The binder covers a mostly helical surface of a hemerythrin-like domain-containing protein from unclassified Thermoplasmatales, along with a short loop at that protein's N-terminus. All structures and effects on binding here are a model's plausible estimates, not measurements.

Target: MEEPISAEHSELMTLLYTAEQESHDNSGVIKEVASVFSGHADREEETLVPVLGFMKEWFSGSKQVDVSFLKAKANEFRLEVGTMINEHAQILKLFDEMSTGGEKDACLLSNLRKFMKRHSVIEEYYFYPMATYACKIIDGL

Starting nanobody: QVQLVESGGGLVQVGGSLRLSCVVSGSISSGNIMGWYRQAPGKRREMVADILDNGITKYAGSVKGRFTISRDNAKKTSYLQMNNVKPEDTGVYYCRLWSNGLYWGQGTQVTVSS

Residues are numbered sequentially along each chain, not by an antibody scheme. Mutations are always in the binder, and target residues are identified as such. Each step mutates the template, meaning the best design so far. The first template is the starting nanobody, which the model cannot place confidently on the target.

How does I56V/L102K affect this binder compared with the template?

Prediction: It probably matches the template, which stays. V56 in CDR2 rests against target Q21, while K102 in CDR3 forms a salt bridge with target D42 and lies against E45. Lysine suits these acidic neighbors, but the contacts do not explain why no gain follows.

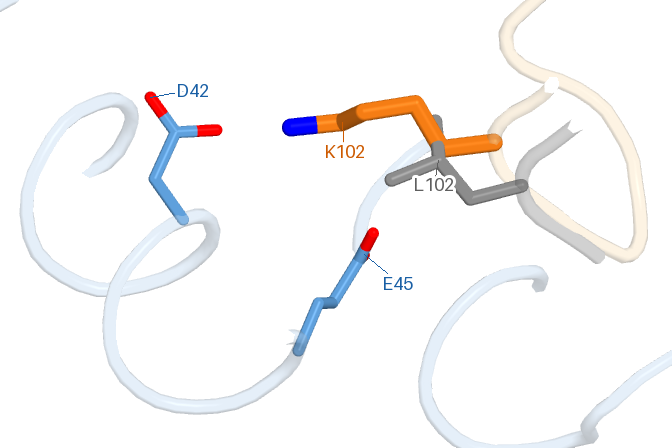
L102K beside target D42 and E45, with the old side chain in gray, the new one in orange and target residues in blue. Only one of the repeated predictions is pictured each time, with dashes for its possible hydrogen bonds; some don't hold up in repeat predictions, and the text doesn't count them.

Would the binder bind better or worse after L102M?

Prediction: Better, and this becomes the template. The binder now has a defined position, with M102 against target E45. Flexible, unbranched methionine may fit along the glutamate's carbon chain more easily than leucine.

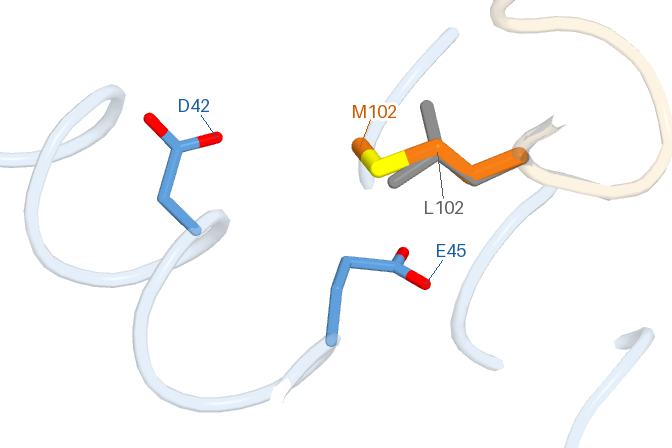
L102M with target D42 and E45.

Does D50L/I56T sacrifice binding strength?

Prediction: Yes, strength is expected to fall. In the template's CDR2, D50 hydrogen-bonds to target Y17, and I56 touches target T18 and Q21. The variant has no reliable placement. Leucine cannot make that hydrogen bond and threonine offers less nonpolar surface, but this step cannot separate their effects.

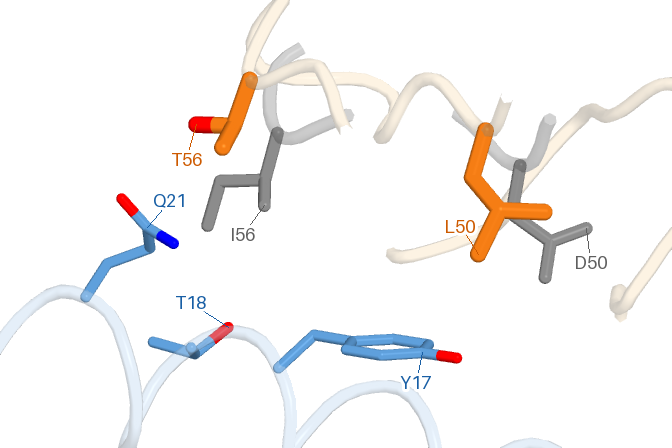
D50L/I56T with target Y17, T18 and Q21.

How does the binder fare with I33Y/K58Y?

Prediction: It probably falls far below the template. I33 in CDR1 had nestled against target M13, while K58 in CDR2 lay along target Y17 and paired with E20. With the tyrosines, the binding geometry becomes uncertain. Crowding at 33, the lost charge at 58, or both could be responsible.

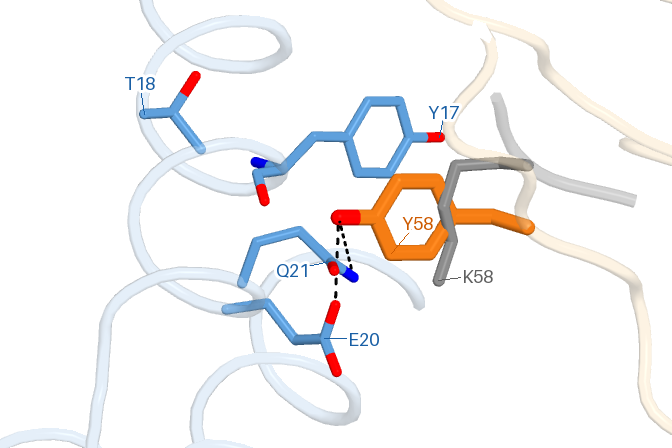
K58Y with target Y17, T18, E20 and Q21.

Is binding better or worse after N100Y?

Prediction: Worse, apparently. N100 in CDR3 only grazes target E3, S6 and A7, and with tyrosine the model no longer settles on an arrangement. The ring may be awkward here, though such light contacts explain little.

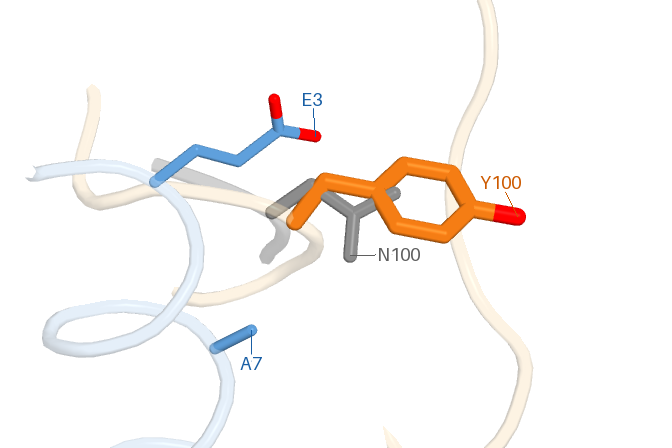
N100Y with target E3 and A7.

Does R96E cost binding strength?

Prediction: Yes, the computed loss is large. R96 in CDR3 forms a salt bridge with target D42, and the variant cannot be placed with confidence. Glutamate presumably turns that attraction into repulsion.

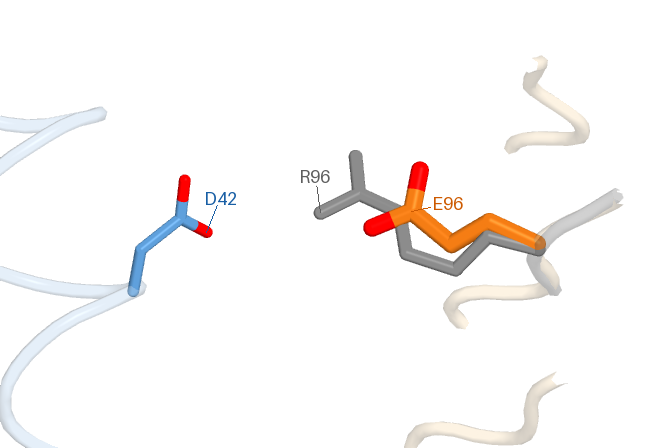
R96E laid onto the template's pose, with target D42.

How does L52A/M102I compare with the template?

Prediction: It probably performs about the same, so the template stays. L52 in CDR2 touches target T14 and Y17, whereas alanine reaches only T14. I102 keeps methionine's contact with target E45. Elsewhere, binder N54 gains a hydrogen bond to target T18 and binder I56 meets target Y17, while the backbone of binder W98 loses its hydrogen bond to target S10. These gains and losses may cancel.

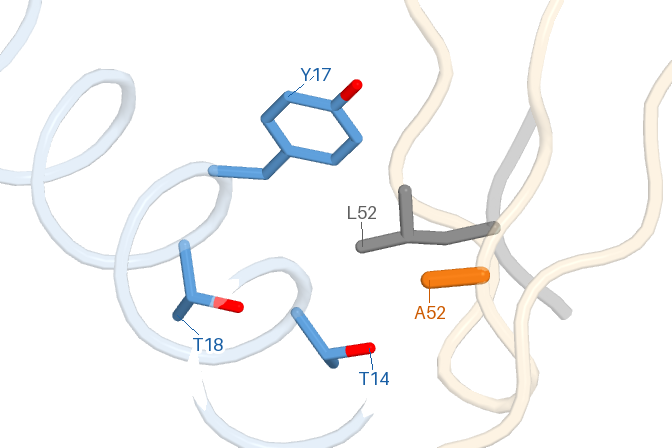
L52A with target T14, Y17 and T18.

Would the binder bind better or worse after W98R?

Prediction: Far better, and the variant becomes the template. W98 in CDR3 had touched target H9, S10, M13 and A41, with hydrogen bonds to target E45 and the backbone of S6. Arginine gives up most of this, keeps the packing and backbone hydrogen bond with target S10, and adds a salt bridge to D42. Matching the acidic patch seems to matter more than tryptophan's broad coverage.

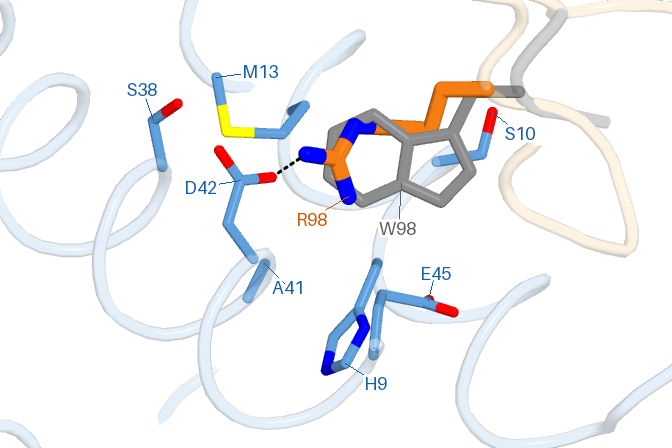
W98R with target H9, S10, M13, S38, A41, D42 and E45.

Does G31D/Y103P sacrifice binding strength?

Prediction: Yes, a large loss is expected. The backbone of G31 in CDR1 hydrogen-bonds to target S10 and T14, and D31 keeps only the bond to S10. Position 103 in CDR3 has no lasting target contact either way. Binder R98 also stops packing against target S10, and binder R44 approaches the like-charged target R43. Aspartate may suit this acidic surface poorly, or proline may distort CDR3.

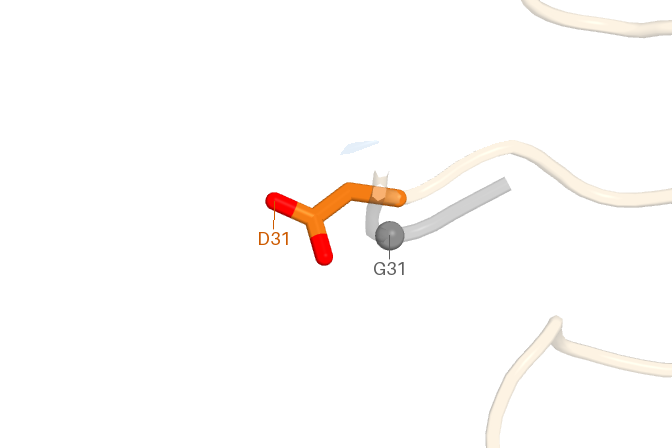
G31D, with no target residue close enough to be drawn.

What does I56L/N100F do relative to the template?

Prediction: It probably underperforms the template. L56 trades isoleucine's contact with target T18 for Y17 and keeps Q21. Like N100 in this template, F100 touches target E2 and makes a backbone-to-backbone hydrogen bond with E3. The contacts leave the decline unexplained, although the earlier setback with N100Y casts suspicion on the ring.

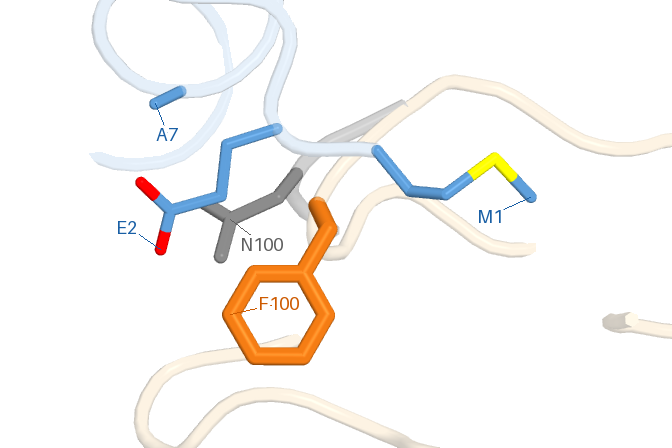
N100F with target M1, E2 and A7.

Would the binder bind better or worse with L52H/M102H?

Prediction: Much worse, apparently. L52 had rested on target T14 and Y17, and M102 on target D42 and E45. With histidines, no dependable binding mode emerges. A rigid, polar ring may replace an aliphatic chain poorly at either site.

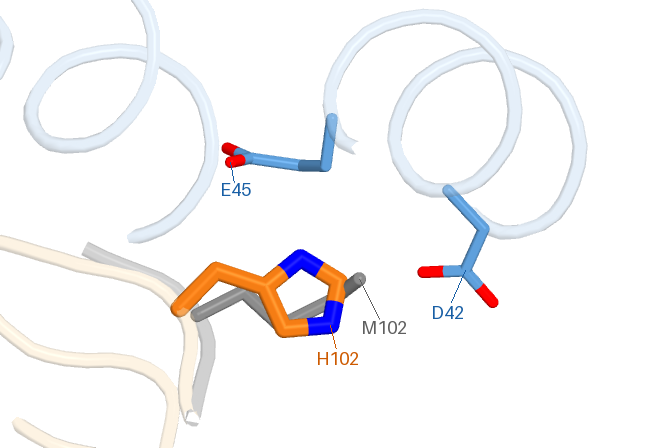
M102H laid onto the template's pose, with target D42 and E45.

Does R98N give up binding strength?

Prediction: Yes, modelled strength drops sharply, and the binder's position becomes unclear. R98 had contacted target S10 and paired with D42. Short, neutral asparagine offers neither arginine's charge nor tryptophan's bulk, which probably accounts for the loss.

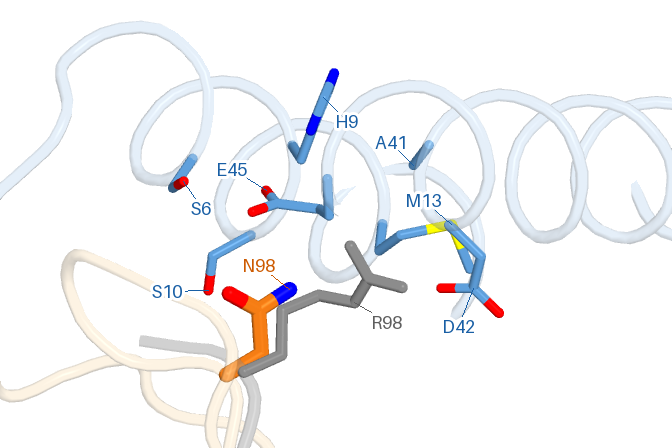
R98N laid onto the template's pose, with target S6, H9, S10, M13, A41, D42 and E45.

How does I33T/N100I affect the binder?

Prediction: It probably does far worse than the template. I33 had met target M13, and N100 had held target E2 and E3, but the variant has no convincing placement. Threonine may weaken the nonpolar contact, or branched isoleucine may strain CDR3.

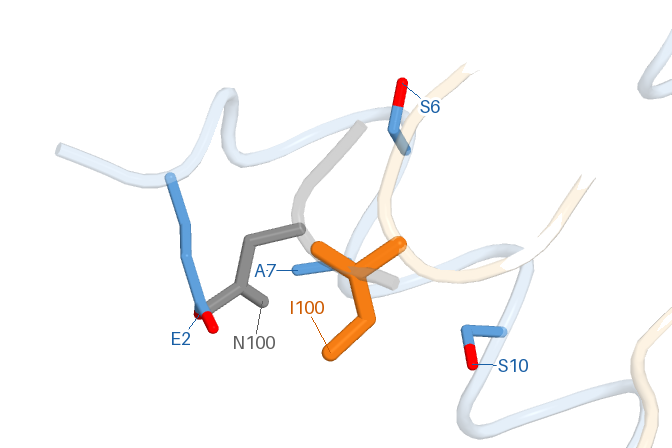
N100I with target E2, S6, A7 and S10.

Is binding better or worse after G31F?

Prediction: Better, so the mutation joins the template. Glycine offered only backbone hydrogen bonds to target S10 and T14, whereas phenylalanine lies against target E11 and T14. The backbone of binder S99 gains a hydrogen bond to target S10, while binder D50 slips away from target Y17. The ring probably helps by covering helix surface that glycine left bare.

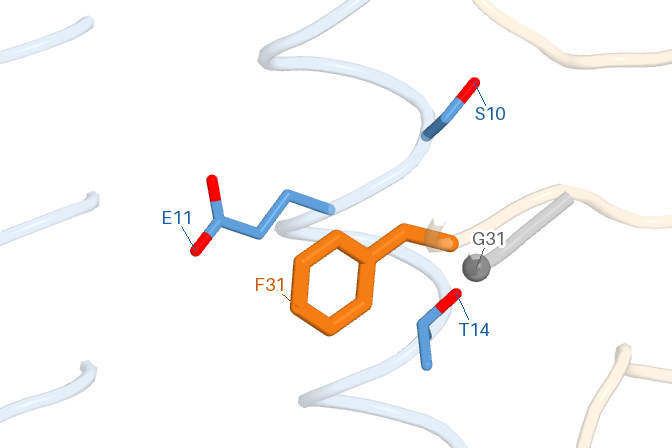
G31F with target S10, E11 and T14.

Does G101T sacrifice binding strength?

Prediction: Yes, a great deal is expected to be lost. G101 in CDR3 only brushes target S6, and threonine adds a hydrogen bond to it. However, binder R44 again comes near target R43. That repulsion, or a loop shape that needs glycine's flexibility, may outweigh the new bond.

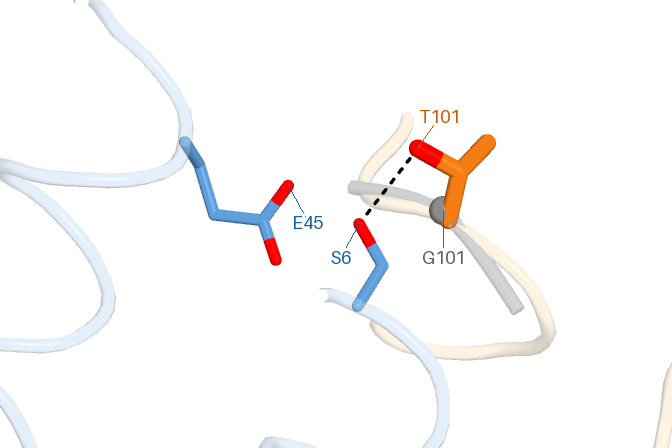
G101T with target S6 and E45.

How does D50L/I56L compare with the template?

Prediction: It probably outperforms the template and so replaces it. D50 hardly reaches target Y17 by now, whereas L50 packs against it. L56 shifts from target T18 to Y17 while keeping Q21. Together the leucines plausibly give the tyrosine ring a nonpolar cradle. Each appeared earlier in a losing pair, so the partner mutation or the template seems to matter, and neither earns the credit alone.

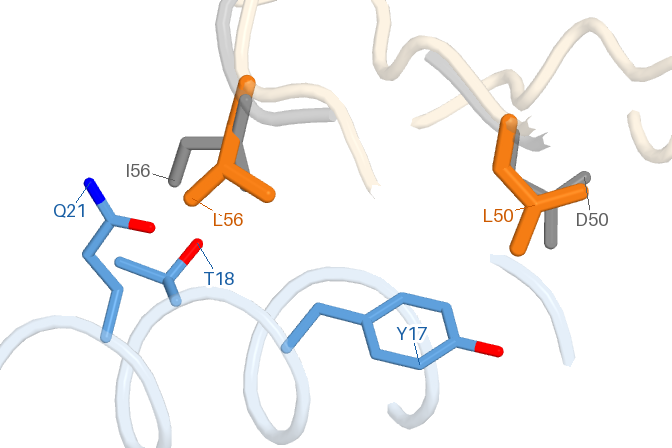
D50L/I56L with target Y17, T18 and Q21.

Would binding be better or worse after K58L/R96K?

Prediction: Far worse, apparently, with no trustworthy placement. K58 had lain along target Y17 and paired with E20, while R96 paired with target D42. Leucine removes the charge at 58, and lysine keeps it at 96 but with less reach. Either change could break a salt bridge.

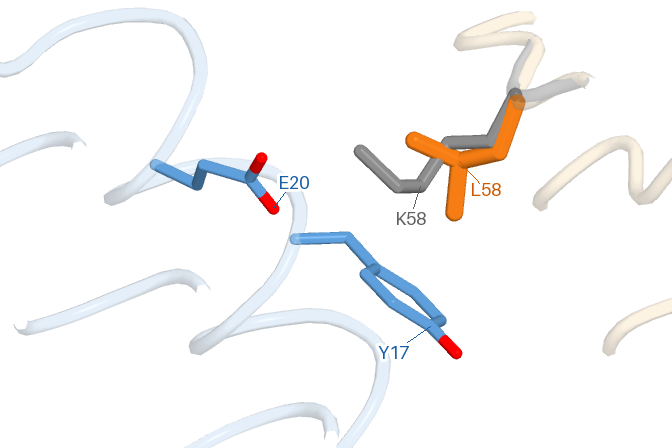
K58L laid onto the template's pose, with target Y17 and E20.

Does F31L/L52Y cost binding strength?

Prediction: Yes, computed strength falls steeply, and the model cannot settle where the binder sits. In the template, F31 covers target E11 and T14, with a backbone hydrogen bond to T14, and L52 touches target T14 and Y17. Leucine may cover less at 31, or tyrosine may crowd position 52.

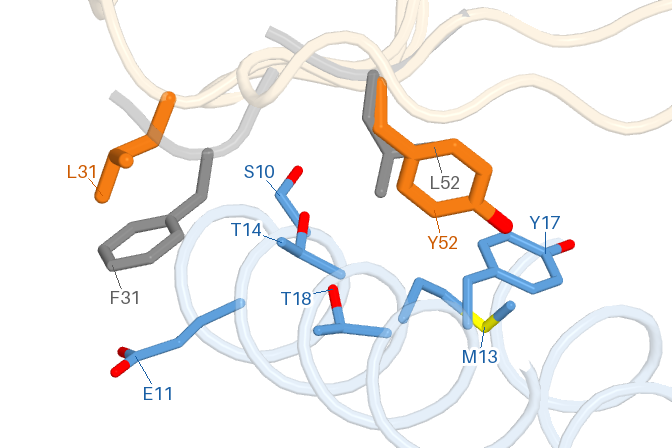
F31L/L52Y laid onto the template's pose, with target S10, E11, M13, T14, Y17 and T18.

The best design overall carries G31F/D50L/I56L/W98R/L102M. It is predicted to bind far better than the starting nanobody, with a confidently modelled interface.

Final design: QVQLVESGGGLVQVGGSLRLSCVVSGSISSFNIMGWYRQAPGKRREMVALILDNGLTKYAGSVKGRFTISRDNAKKTSYLQMNNVKPEDTGVYYCRLRSNGMYWGQGTQVTVSS

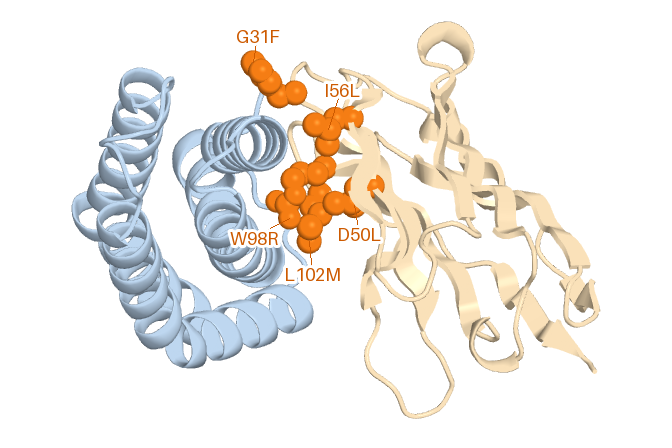
The whole final complex, with the target in pale blue, the binder in pale orange and side chains that differ from the start as orange spheres.

Against this target, the predictions favor nonpolar packing along the helix bearing Y17, with positive charges facing the acidic residues on either side. Binder F31 covers target E11 and T14, and binder I33 meets target M13 and Y17. Binder L50, L52 and L56 gather around target Y17, as does K58, which also pairs with target E20. In CDR3, arginines at 96 and 98 engage target D42, the backbone of S99 bonds to target S10, and flexible M102 lies across target D42, E45 and E46.

The predictions also favor keeping binder N100 and G101, and they argue against reversing the charge at 96 or placing a short, neutral side chain at 98. Evidence from paired mutations, which is less certain, discourages rings at 33 and 52, threonine at 33 or 56, aspartate at 31, histidine at 102, proline at 103 and removal of the charge at 58.